The target is the small ribosomal subunit protein bS6 from Candidatus Paceibacterota. Its binding site is a surface of β-strands and adjoining loops, and the binder is an 87-residue helical minibinder.

Target sequence: MSLKILPKKEIRAYELTLLLPANLTSDELETARGELRELLKKHQATITEEADWGRKYLAYTIKHTGTRHNEANYLHWIVSTAPKQIAKLEFELHNAPRVIRHLLVVAEPKKNPAPTPTEEKQAV

Starting binder: DDADRAEFARRLAALPKDPRREARILLLGMSAMLEDPEDIEEARDFQRRSVKRLASLLGMTGLSPERIIRAIAAFLGRPPRNFFENQ

The structures and binding effects described here are model predictions, and experiments might show something different.

Binder helix 2 lies across the strands, meeting target W53, Y74 and L103 and forming salt bridges with target E15 and R101. Helix 3 rests against target Y60, helix 4 against target L103 and V105, and helix 1 against target E108. Each variant is made from the current lead, initially this starting binder, and all substitutions are in the binder.

The first variant combines E35D and F75Y. E35, in helix 2, forms a salt bridge with target R101, while F75, in helix 4, rests on target V105. With this pair, predicted binding improves, and both substitutions are carried forward. The shorter D35 only grazes R101, Y75 keeps the V105 contact, and backbone hydrogen bonding to target Y60 passes from binder E38 to G29 and M33. Helix 2 may sit more favorably, but neither substitution can be credited alone.

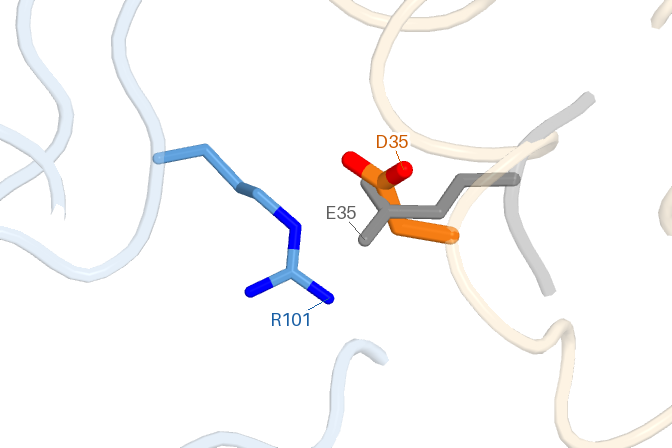
E35D beside target R101, with the old side chain gray, the new one orange and target residues blue. Dashes in these pictures mark polar contacts in a single prediction; a bond that most other predictions lack is treated as absent in the text.

D35W puts a large aromatic ring in place of the aspartate at the edge of target R101. Should the binder carry it, its predicted affinity falls sharply, so D35 stays. The tryptophan lies against target H94, R101 and H102, and the binder shifts. Making room for the ring may cost more than the added contacts repay.

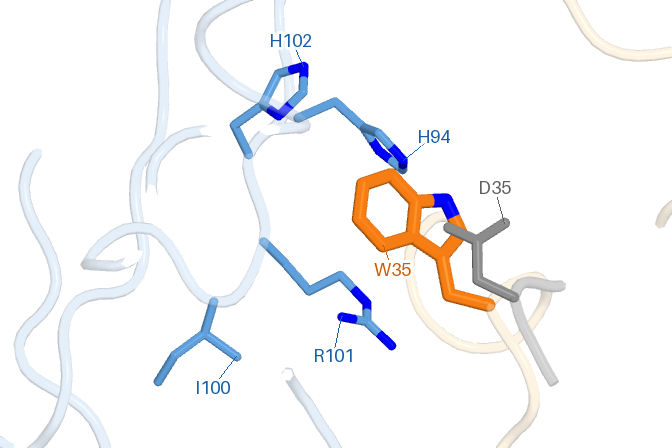
D35W with target H94, I100, R101 and H102.

D35R instead reverses the charge beside target R101. Edited this way, the binder is expected to bind far less strongly, and the current lead stands. The arginine hydrogen-bonds to target H94 but brings its positive charge close to R101. Together with the tryptophan result, this suggests that the position suits a small acidic side chain.

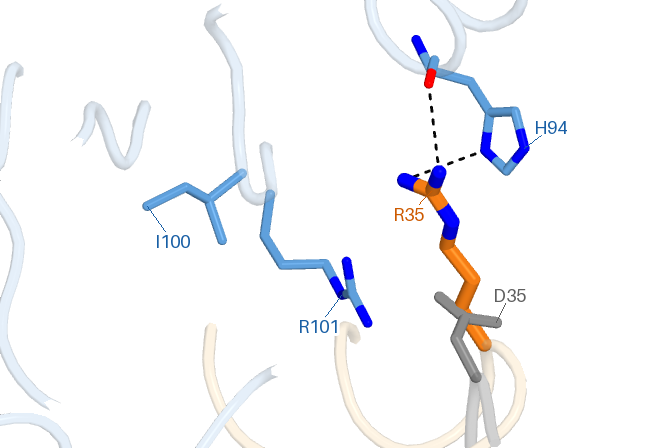
D35R with target H94, I100 and R101.

L27N replaces a helix 2 leucine that just reaches target L103. Against the target, this form is predicted to perform worse than the current lead and is set aside. N27 makes similarly marginal contact, but the binder moves, and its G29, M33 and E42 lose their interactions with target Y60. Asparagine is a poorer helix former than leucine, which may unsettle the main binding helix.

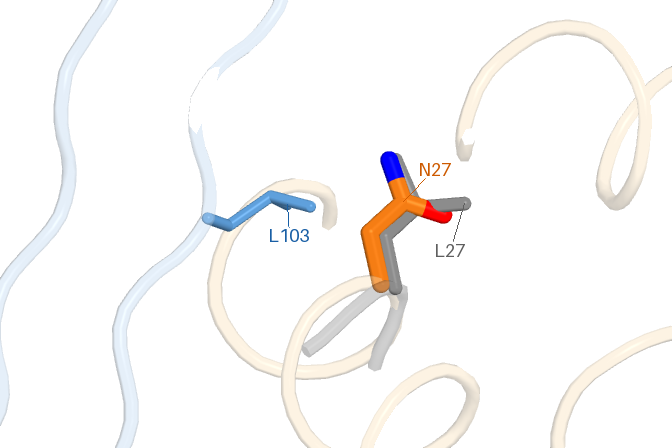
L27N near target L103, with the old binder laid onto the new pose.

The next variant pairs A13V in helix 1 with Q47M in helix 3. A13 skims the target loop from E108 to K111, and Q47 has no lasting target contact. Versus the current lead, the pair binds worse in the model and is dropped. V13 settles against E108 while M47 stays clear of the target. The binder shifts and loses the same Y60 interactions as with L27N. The branched valine may displace it, although the two effects cannot be separated.

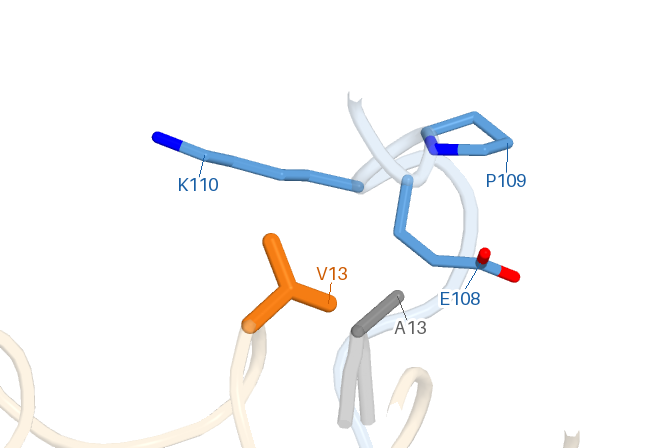
A13V with target E108, P109 and K110.

Y75M exchanges the helix 4 ring on target V105 for a flexible chain. Think of it as a predicted downgrade to binding, which leaves Y75 in place. Methionine still meets V105, but the binder repositions: its A9 leaves target E108, and its I25 leaves target W53 and K56. A rigid ring may help set the binder's orientation.

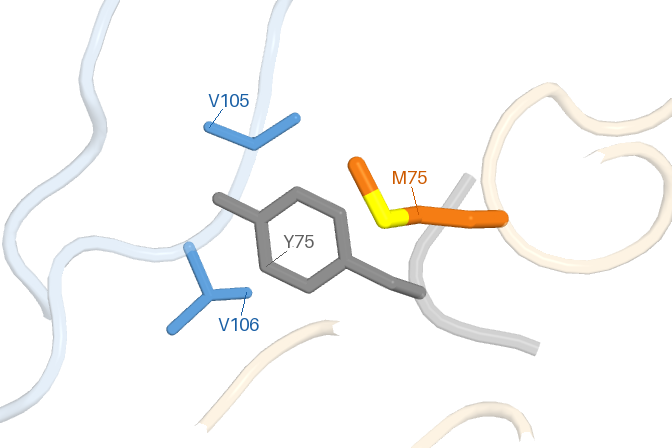
Y75M with target V105 and V106.

L76F enlarges the neighboring helix 4 leucine, which sits against target L103. With this substitution, predicted binding suffers greatly, and L76 is retained. The model finds no reliable placement for the binder, so new contacts cannot be described. The ring may be too bulky for the space that leucine occupies.

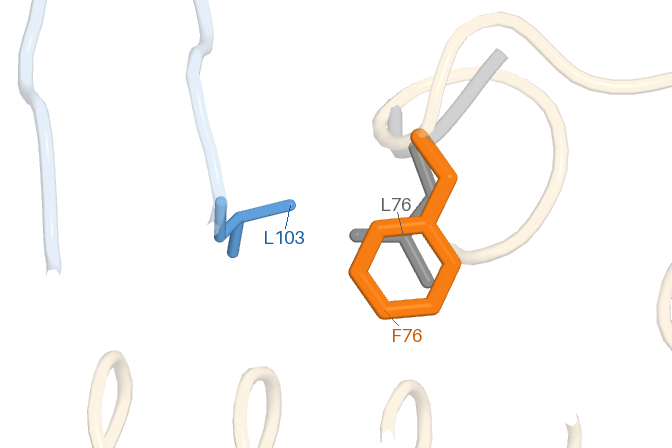
L76F near target L103, with the variant laid onto the earlier design's pose.

R24I removes a helix 2 arginine that forms a salt bridge with target E15 and lies against target W53 and H76. Should the binder carry R24I, its computed affinity rises, and this variant becomes the current lead. I24 contacts target T17 and W53. In the adjusted pose, binder L28 and S31 engage target R101, and binder A32 meets target I62. A compact side chain may let helix 2 seat better on the strands, outweighing the lost salt bridge.

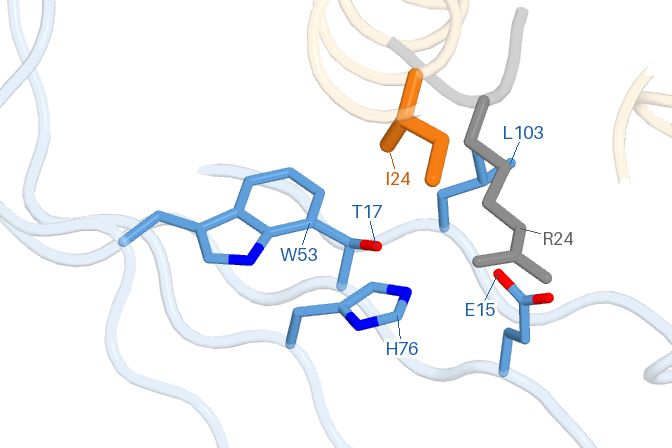
R24I with target E15, T17, W53, H76 and L103.

E42V and A43W together alter helix 3 residues that only brush target Y60. With both, the binder is predicted to bind about as strongly as before, and neither is kept. V42 remains at the margin of Y60, and W43 finds no steady partner. Added hydrophobic surface apparently offers little when it does not settle against the target.

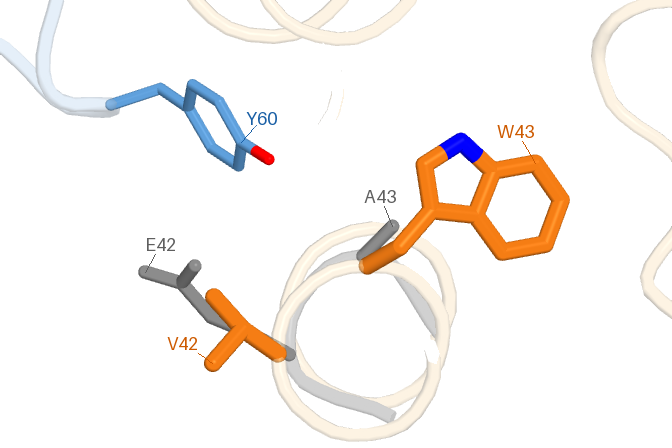
E42V and A43W with target Y60.

I69L changes the branching of a helix 4 residue with no persistent target contact. This form performs on a par with the current lead in the model and is not adopted. Leucine also stays off the interface, as befits a conservative change that the helix probably absorbs.

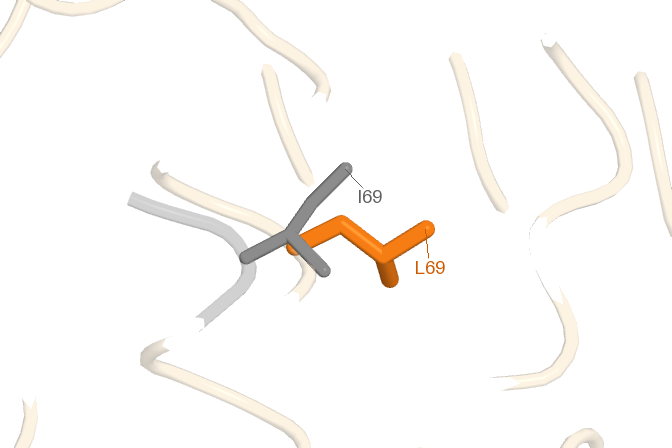
I69L, with no target residue close enough to be drawn.

D36E lengthens an acidic loop residue that lightly touches target Y60 and K63. Versus the current lead, it is predicted to bind about equally well, so D36 remains. Glutamate makes fuller contact with K63, but either acid probably serves beside this lysine.

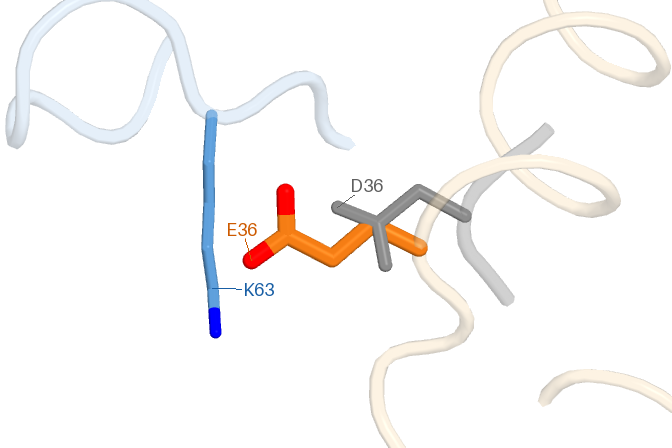
D36E with target K63.

R21I and R78N remove two positive charges. R21, in helix 2, lies against target W53 and near target K56, while the loop residue R78 is near target R101. Think of the pair as a large downgrade to predicted binding; both arginines stay. The variant cannot be placed on the target with confidence. Any relief of charge repulsion seems to be outweighed, perhaps by the loss of arginine's contact with W53, though either substitution could be responsible.

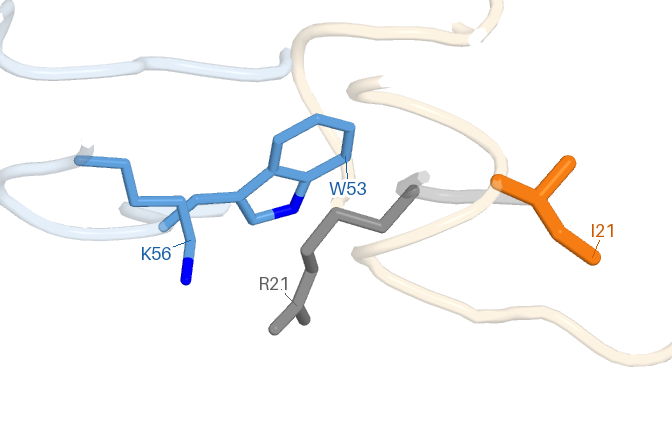
R21I with target W53 and K56, the variant laid onto the earlier design's pose.

L27K and G29A both fall in helix 2, where L27 grazes target L103 and G29 grazes target A59 and Y60. With these substitutions, modelled binding suffers severely, and the current lead is unchanged. No dependable pose emerges. Lysine, like asparagine earlier, removes hydrophobic character at position 27, and the alanine methyl could crowd the target loop. Neither explanation is tested alone here.

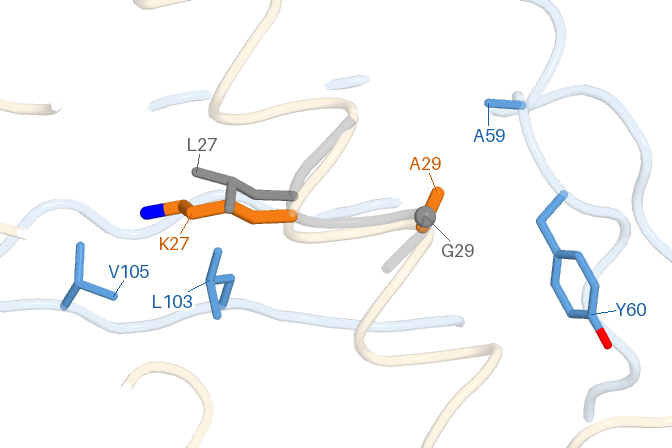
L27K and G29A with target A59, Y60, L103 and V105.

I24T places a smaller, polar side chain where isoleucine meets target T17 and W53. Should the binder carry it, its predicted affinity holds roughly steady, and I24 is kept. Threonine retains the W53 contact but not the one with T17. Since both residues are β-branched, the earlier gain over arginine may owe more to compact shape than to hydrophobicity.

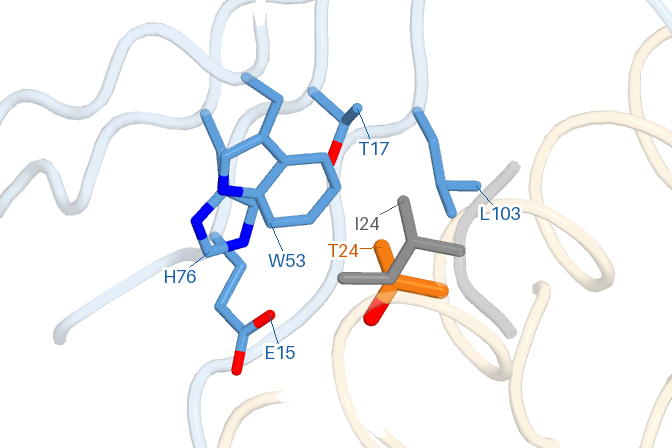
I24T with target E15, T17, W53, H76 and L103.

N82D adds a negative charge at a loop position with no stable target contact. Edited this way, the binder is expected to bind more strongly, and the substitution joins the current lead. D82 also makes no stable contact, so the contacts do not explain the gain. Longer-range attraction to the target's basic residues is one possibility.

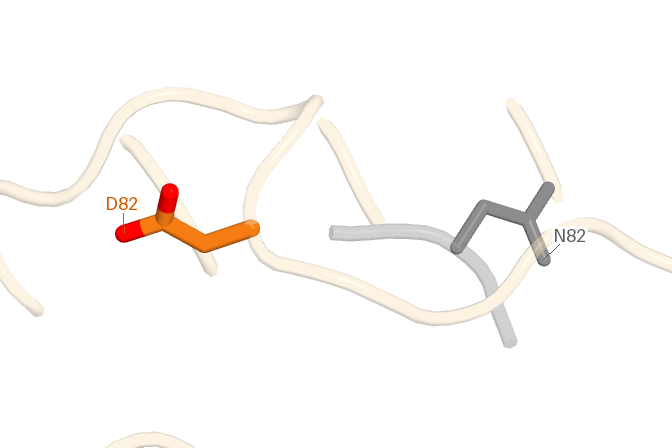
N82D, with the old binder laid onto the new pose and no target residue close enough to be drawn.

L28F enlarges a helix 2 leucine nestled against target T17, R101 and L103. Against the target, this form is predicted to perform worse than the current lead, and L28 stays. The ring additionally reaches target L19, Y74 and H102, but binder S31 loses its hydrogen bond to R101, and binder I24 and A32 lose target T17 and I62, respectively. The ring seems to gain its contacts at its neighbors' expense.

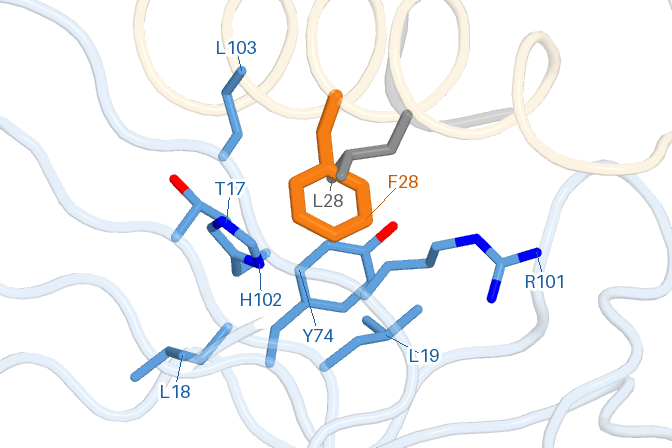
L28F with target T17, L19, Y74, R101, H102 and L103.

The best design overall carries R24I, E35D, F75Y and N82D. It is predicted to bind far better than the starting binder, and its interface is modelled with confidence.

Final binder: DDADRAEFARRLAALPKDPRREAIILLLGMSAMLDDPEDIEEARDFQRRSVKRLASLLGMTGLSPERIIRAIAAYLGRPPRDFFENQ

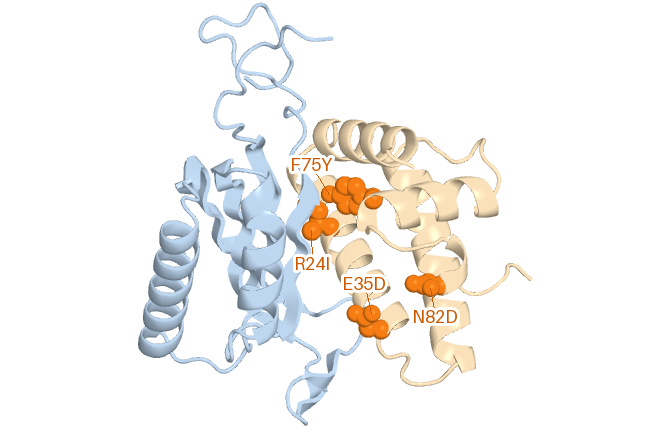
The final complex, with the target pale blue, the binder pale orange and the side chains that differ from the start as orange spheres.

For this target, the predictions favor a helix seated closely across the strands. On the binder, that means a compact isoleucine or threonine at 24 against target W53, leucine at 28 against target T17 and L103, and a small acidic residue at 35, which joins S31 in engaging target R101. Binder M33 and F46 cover target Y60, while the acidic D36 and E38 pair with target K63 and R68. Helix 4 does best with an aromatic ring at 75 over target V105 and leucine at 76, and aspartate is favored at 82 for reasons that remain unclear.

The predictions argue against larger rings at 28 and 76, bulk or positive charge at 35, polar replacements for L27, and removing R21 and R78 together. They favor side chains that preserve the fit of the whole helix over those that merely touch more of the target.